# Shaping a minibinder for a Serratia FaeA/PapI regulator

The target was a FaeA/PapI family transcriptional regulator from Serratia.

Target sequence: MTYFNQEQNHQLNTVRVALRALCLRECEQGVLPPQTRWPSTRDVAKCCDISIYIARYYLIKLVERKKAYVAPCSVKNSLRWCSAEFIISVEEHPYRRKINVPEASH

Starting binder sequence: SNLRVLEQALFVVRETRRRNLFDMSQEEFQESVKEVVKEGRKFGASEEDLERVRRLMSVTSLEEKKEAMEEMQEFLEEVVRNQ

Predicted starting complex, target first:
């Protein structure tokens, strides 16, 4: 297509990779972190060395392409994002917090 | 180069306005204004123009944010034009 479209696709992929990496950083012991700990727009912007405007735009595009999710509840008025590629990899354990109730209570 | 980042920021502001993507938190909005001021200073915007843009941090309503994004677009267009 055009040079400008090529640059947009490169930036979109950079944001996608950064979001996935940030989600993996928050994932400990194979447990999906709570939505309040999902990366913020600012975290993505810092990771990619781009402005919040650029990061937000591409995060919205990733959501439209089903490559990311935005949490329905914000934390401190910050939108939170998660990689769809990350969620799919842990899909079989959607509520580990509930599963992790101590059995030692027996 | 650095000019590519400035031009991409302008593109994104234009797209945000065209697509009506103003659903952002107040903190994200304010941080975005701060980044526009930072980039404007880096590329030689006057202190008068920088202060005008900095004052946009105080807007809170959806309609005010739409107008602020228009002002930020005009500011970035002038900064790009002066390179």
């Amino acid at each position: 297509m055009t040079y400008f479209n090529q640059e947009q696709n490169h930036q979109l992929n950079t944001v996608r990779v950064a979001l996935r990496a940030l989600c993996l950083r928050e994932c400990e012991q194979g447990v999906l972190p709570p939505q309040t700990r999902w990366p913020s727009t600012r975290d993505v912007a810092k990771c990619c060395d781009i402005s919040i405007y650029i990061a937000r735009y591409y995060l919205i595009k990733l959501v439209e392409r089903k490559k990311a999710y935005v949490a329905p509840c914000s934390v401190k008025n910050s939108l939170r994002w998660c990689s769809a590629e990350f969620i799919i990899s842990v899909e079989e354990h959607p509520y580990r917090r509930k599963i992790n109730v101590p059995e030692a209570s027996h | 180069s650095n000019l590519r980042v400035l031009e991409q920021a302008l593109f994104v502001v234009r797209e945000t306005r065209r697509r009506n993507l103003f659903d952002m938190s107040q903190e994200e909005f304010q941080e975005s204004v701060k980044e526009v001021v930072k980039e404007g200073r880096k590329f030689g915007a006057s202190e008068e123009d920088l202060e005008r843009v900095r004052r946009l941090m105080s807007v809170t309503s959806l309609e005010e944010k739409k107008e602020a994004m228009e002002e930020m677009q005009e500011f970035l267009e002038e900064v790009v034009r002066n390179q």

Every structure and binding effect described here was computed rather than observed in an experiment.

## The two binding helices

Round 1 changed the binder's Gln8 to Met, and by the model's reckoning the variant bound more weakly than the starting design. Gln8, on helix 1, had hydrogen-bonded to target Tyr58. Methionine lacks that polar amide, but the variant could not be placed reliably enough to confirm a cause. The starting design remained the template, the best design so far and the basis for the next change.

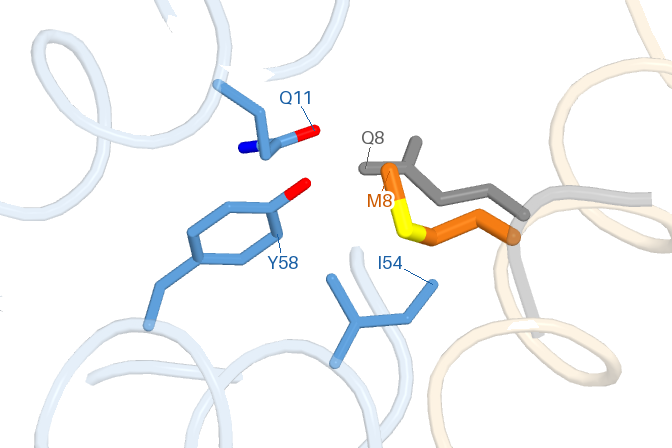
Gln8 to Met overlaid on the earlier pose near target Gln11, Ile54 and Tyr58, with the old side chain gray, the new one orange and target residues blue. In every panel, a dashed line is a polar contact in that particular model; the text counts only contacts that most of the models share.

In round 2, with Glu35 changed to Asp, the binder was expected to bind worse. This helix 2 glutamate had only grazed target Ser51, and the variant's placement was uncertain, so the contacts left the loss unexplained.

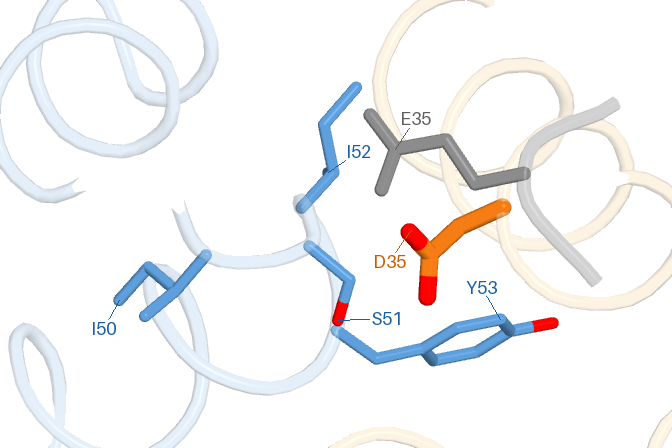
Glu35 to Asp overlaid on the earlier pose, near target Ser51, Ile52 and Tyr53.

Round 3's Phe11 to Gln variant underperformed the template in predicted binding. The helix 1 ring had rested against target Phe4, Gln8 and Tyr57. No dependable pose emerged, but a polar amide probably suited those aromatic neighbors less well.

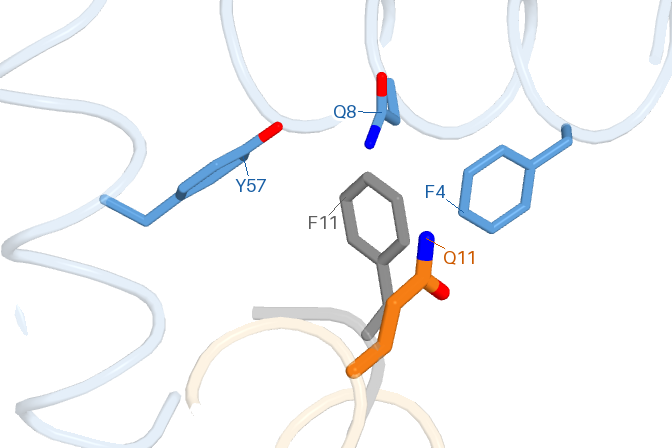
Phe11 to Gln, with target Phe4, Gln8 and Tyr57.

In round 4, the model estimated that Glu15 to Asp diminished binding. Glu15, on helix 1, had leaned on target Tyr57. Aspartate is one carbon shorter and may have fallen short, though the variant's structure was too uncertain to tell.

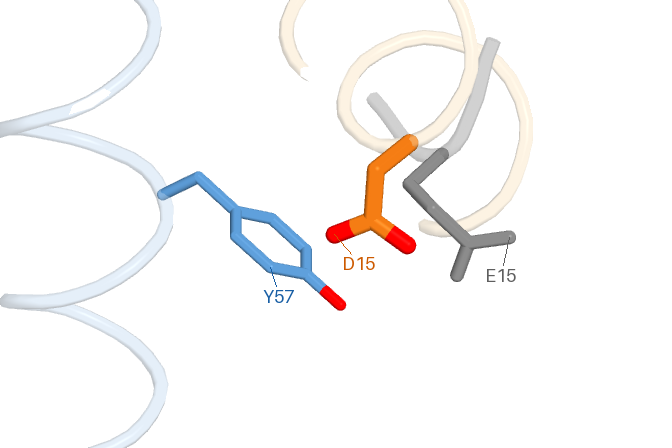
Glu15 to Asp overlaid on the earlier pose, beside target Tyr57.

## Around the target's Tyr53 and Arg56

Round 5 combined Ala9 to Leu, Met24 to His and Ser32 to Gly: a far better predicted binder, and the new template. On helix 1, Ala9 had made no lasting contact, whereas Leu9 reached target Tyr53. In the loop, Met24 had lain against target Arg56, while His24 also hydrogen-bonded to it and touched Tyr53. On helix 2, Ser32 had pressed on that same tyrosine, which Gly32 only skimmed.

The backbone of binder Phe29 also gained a hydrogen bond to target Tyr53. Leucine may have covered the ring while glycine made room for it, but no single change could be credited.

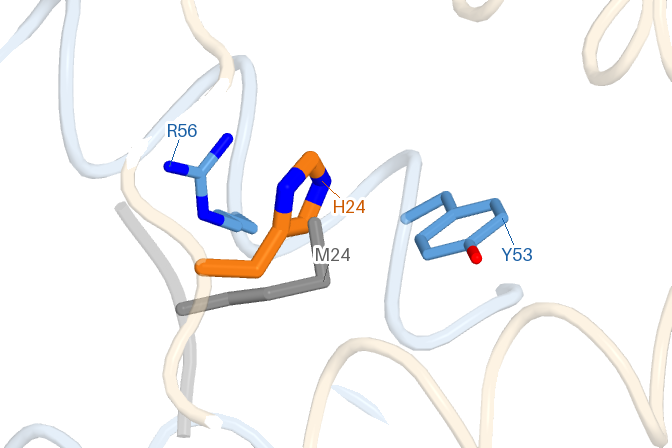
Met24 to His, with target Tyr53 and Arg56.

For round 6, Val12 to Leu, the model reported impaired binding. Valine had nestled among target Tyr53, Ile54 and Tyr57, while leucine met Tyr53 and Arg56 in a shifted pose. Earlier along helix 1, binder Gln8 lost its hydrogen bond to target Gln11. The larger side chain apparently fitted only by displacing the binder.

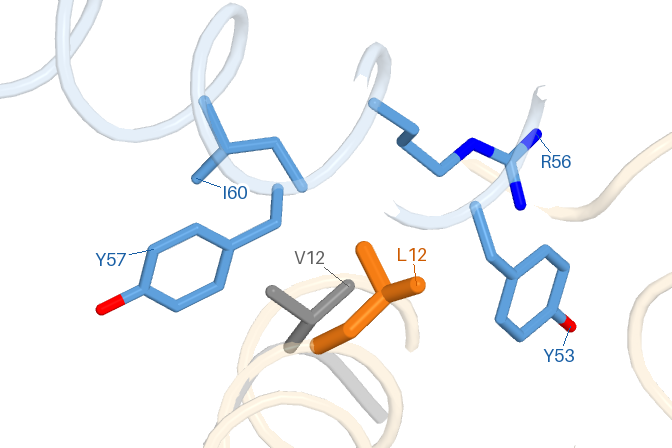
Val12 to Leu near target Tyr53, Arg56 and Tyr57, with the old binder overlaid on the new pose.

Round 7 changed binder Gln8 to Phe, which the model judged a far weaker binder than the template. Glutamine had hydrogen-bonded to target Gln11 and touched Ile54. A bulky ring without a polar tip may have been a poor substitute, although no trustworthy pose was available.

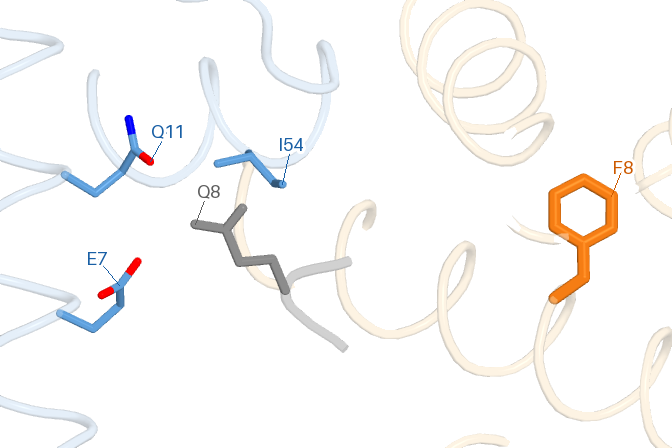
Gln8 to Phe overlaid on the earlier pose, near target Glu7, Gln11 and Ile54.

In round 8, with His24 changed back to Met, the binder was predicted to bind better, and this became the template. Methionine stayed against target Arg56 but gave up histidine's hydrogen bond and its contact with target Tyr53, so the contacts did not explain the gain. The result suggested that round 5's benefit came from Leu9, Gly32 or both.

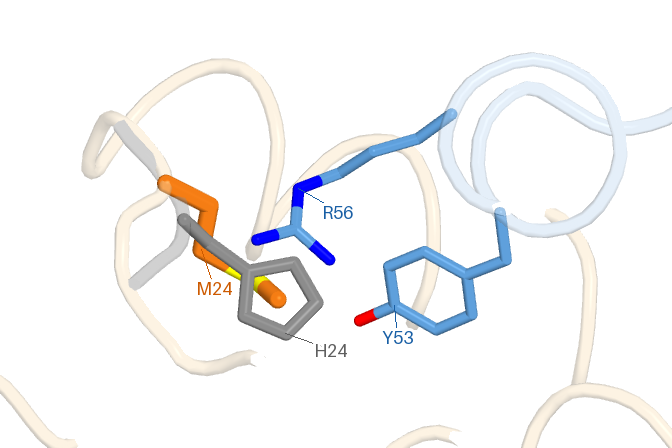
His24 to Met, with target Tyr53 and Arg56.

## Helix 1 and the target's aromatic residues

Round 9's Phe11 to Gln variant fell far below the template in computed binding. The ring's contacts with target Phe4, Gln8 and Tyr57 dwindled to a faint touch on Gln8, and binder Leu21 came away from target Ile60. As in round 3, the position seemed to need a broad nonpolar face.

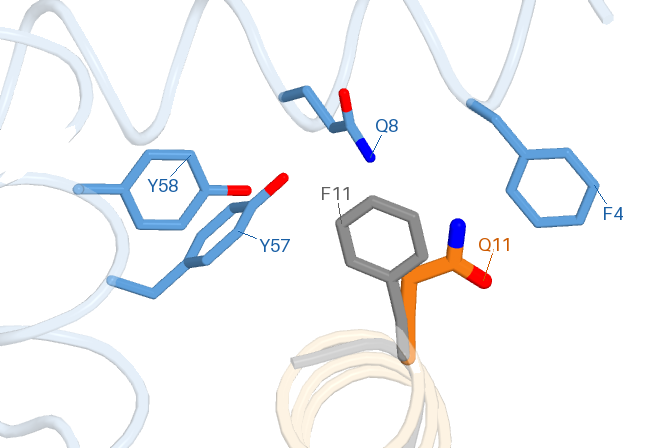
Phe11 to Gln, with target Phe4, Gln8, Tyr57 and Tyr58.

In round 10, the model estimated that Gln8 to Phe, Arg19 to Lys and Glu35 to Asp together reduced binding. Binder Phe8 lay against target Phe4, Glu7 and Gln8, replacing a glutamine that had hardly engaged. Lys19, on helix 1, lost arginine's salt bridge to target Glu64. Asp35 kept hydrogen bonds to target Ser51 and the Ile52 backbone but no longer packed against Ile52. Those losses may have outweighed the ring's new contacts, though the blame could not be divided.

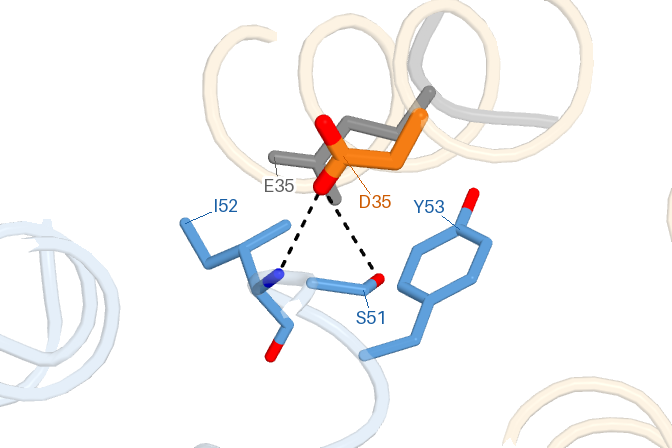
Glu35 to Asp, with target Ser51, Ile52 and Tyr53.

Round 11 tried Phe11 to His: a worse binder in the prediction. Histidine held on to target Gln8 but let go of Phe4 and Tyr57. A ring alone was apparently insufficient, since histidine is smaller and more polar than phenylalanine.

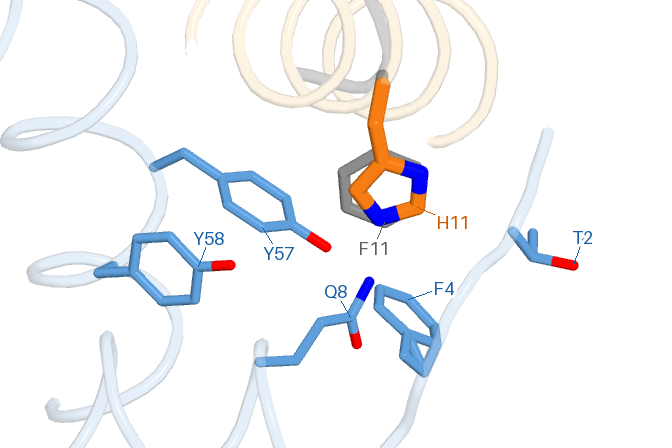
Phe11 to His, with target Phe4, Gln8 and Tyr57.

For round 12, binder Gln8 to Met, the model showed greatly improved binding, and the variant became the template. Glutamine had merely brushed target Glu7, Gln11 and Ile54, while methionine settled against Ile54, Tyr57 and Tyr58. The pose shifted, carrying binder Phe11 from target Phe4 and Gln8 to Ile60 and Lys61.

A flexible, nonpolar chain plausibly suited this patch of isoleucine and tyrosines. Yet the same change had lowered predicted binding in round 1. The two templates differed only at positions 9 and 32, so methionine's benefit appeared to depend on Leu9, Gly32 or both.

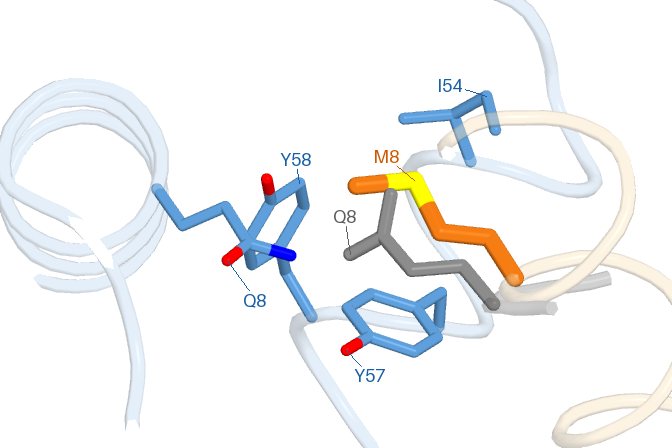
Gln8 to Met near target Ile54, Tyr57 and Tyr58, with the old binder overlaid on the new pose.

Round 13 changed Glu15 to Ile, giving a far weaker binder by the model's reckoning. Glutamate had rested on target Ile60, despite the like charge of target Glu64 nearby. Isoleucine made no stable contact, and binder Leu21 lost target Ile60 and Val70. Together with round 4, this suggested that reach mattered more here than relieving repulsion.

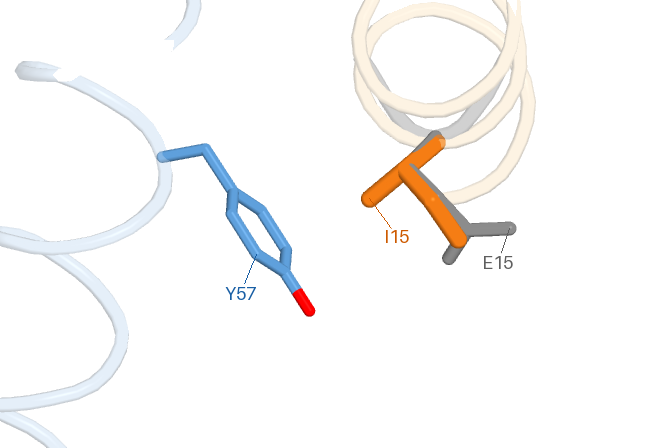
Glu15 to Ile near target Tyr57, with the old binder overlaid on the new pose.

In round 14, with Leu9 changed to Tyr, the binder was expected to bind far worse. Leucine had sat against target Tyr53. A larger, rigid ring may have crowded that spot, but the model found no convincing arrangement to inspect.

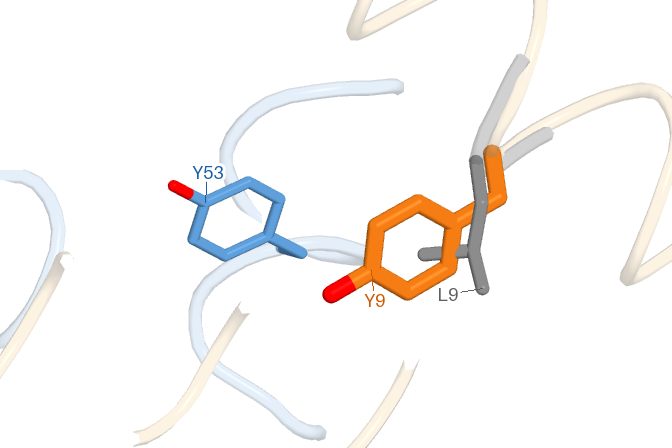
Leu9 to Tyr overlaid on the earlier pose, beside target Tyr53.

## Charged residues on helices 2 and 3

Round 15's Glu28 to Gln variant trailed the template by a wide margin in modelled binding. The helix 2 glutamate had touched target Ile52 and formed a salt bridge with Arg56. Glutamine hydrogen-bonded to target Thr41 instead, and binder Val12 also lost contact with target Arg56. Because the two side chains are similar in size, the missing charge was the likely cause.

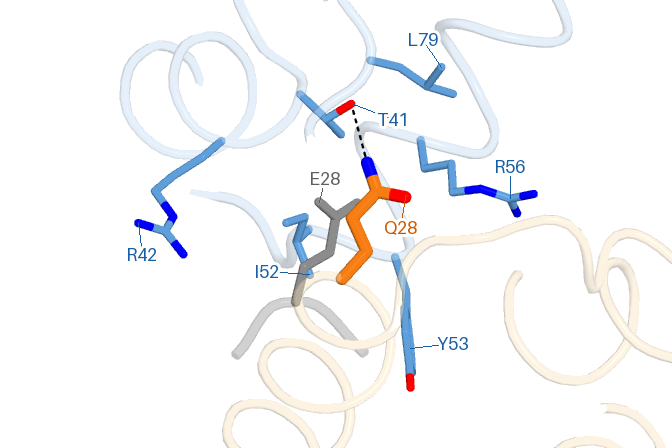
Glu28 to Gln, with target Thr41, Ile52 and Arg56.

In round 16, the model estimated that Arg55 to Lys left binding about the same, so the template stood. Neither side chain made steady contact with the target from helix 3, and both carry a positive charge, which probably left little to disturb.

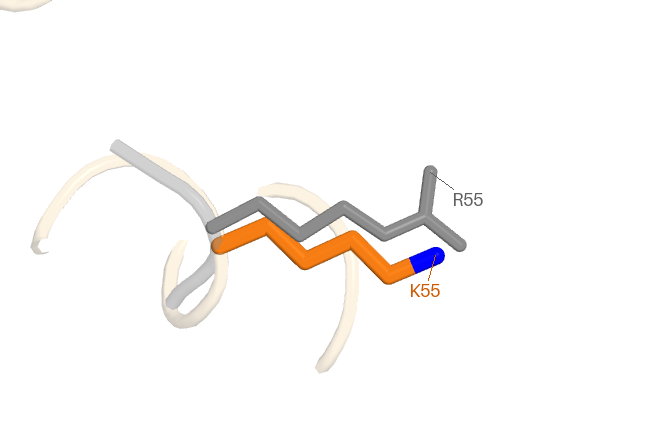
Arg55 to Lys, with no target residue near enough to draw.

## Helix contacts and the connecting loop

Round 17 combined Met8 to Lys, Leu21 to Asn and Met24 to Phe: a far worse predicted binder. Lys8 kept target Ile54 but lost Tyr57 and Tyr58. In the loop, Leu21 had covered target Ile60, Val70 and Leu79 while its backbone hydrogen-bonded to Arg56, but Asn21 only grazed that arginine. Phe24 met target Tyr53 and Arg56 while giving up backbone hydrogen bonds to Asn77. Putting polar groups against two nonpolar patches was a plausible cost, though the three effects could not be separated.

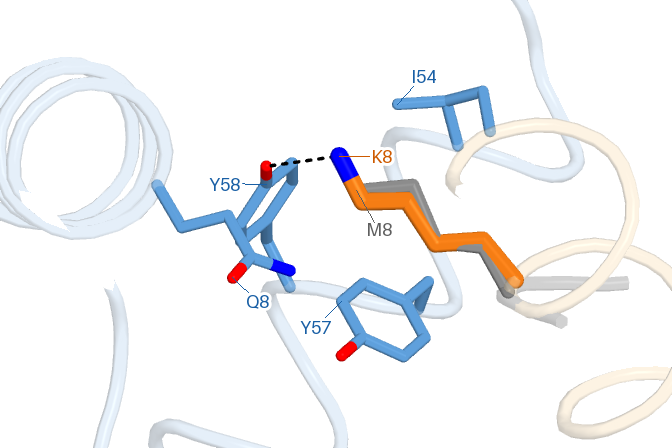
Met8 to Lys, with target Ile54, Tyr57 and Tyr58.

For round 18, Met8 to Phe, the model indicated severely impaired binding. The ring left methionine's site on target Ile54, Tyr57 and Tyr58 for Phe4 and Glu7. The pose shifted, and binder Phe11 lost target Ile60 and Lys61. Being nonpolar seemed insufficient here, perhaps because a rigid ring cannot bend to the surface as methionine can.

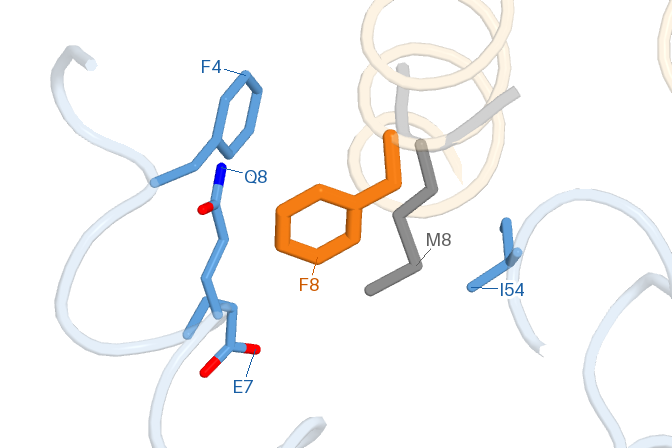
Met8 to Phe near target Phe4, Glu7 and Ile54, with the old binder overlaid on the new pose.

Round 19 changed Leu9 to Ala, Asp23 to Asn and Glu31 to Asn, which the model rated a far weaker binder. Leu9 had contacted target Tyr53. In the loop, Asp23 had touched target Pro72 and Ser78 and shared a backbone hydrogen bond with Leu79. On helix 2, Glu31 had formed a salt bridge with target Arg42 and leaned on Ile52. Lost bulk and charge could both have mattered, but the variant had no reliable pose and no change was isolated.

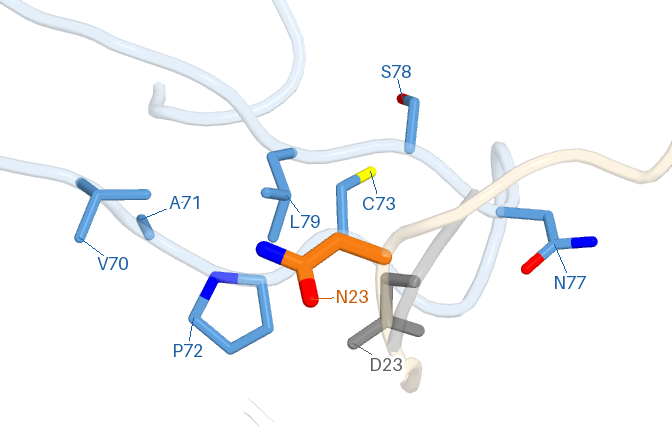
Asp23 to Asn overlaid on the earlier pose, near target Pro72, Ser78 and Leu79.

## The whole interface

The best design overall came from round 12 and carried Gln8 to Met, Ala9 to Leu and Ser32 to Gly. It was predicted to bind far better than the starting design, with a confidently modelled interface.

Final binder sequence: SNLRVLEMLLFVVRETRRRNLFDMSQEEFQEGVKEVVKEGRKFGASEEDLERVRRLMSVTSLEEKKEAMEEMQEFLEEVVRNQ

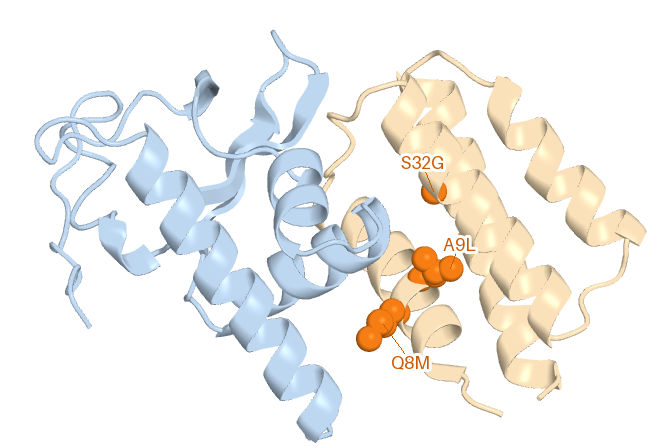
The final complex, with the target pale blue, the binder pale orange and the side chains that differ from the start shown as orange spheres.

The predictions favored a closely fitted nonpolar face on the binder's helix 1. That meant a flexible Met8 against target Ile54, Tyr57 and Tyr58, a medium-sized Leu9 on target Tyr53, an aromatic Phe11 across target Tyr57, Ile60 and Lys61, and a compact Val12 among target Tyr53, Arg56 and Tyr57. Met8 was favored in the company of Leu9 and Gly32, and position 15 did best with its long glutamate.

In the binder's loop, the favored design placed a nonpolar Leu21 on target Ile60, Val70 and Leu79, while residues 23 to 25 formed backbone hydrogen bonds with target Asn77 and Leu79. Methionine was preferred to histidine at 24. Helix 2 offered acidic side chains, pairing Glu28 with target Arg56, Glu31 with target Arg42 and Glu35 with target Ser51, with the clearest evidence for charge at 28.

The predictions argued against rings at binder positions 8 and 9, polar replacements at 11, extra bulk at 12, shorter side chains at 15 and 35, and removing the charge at 28.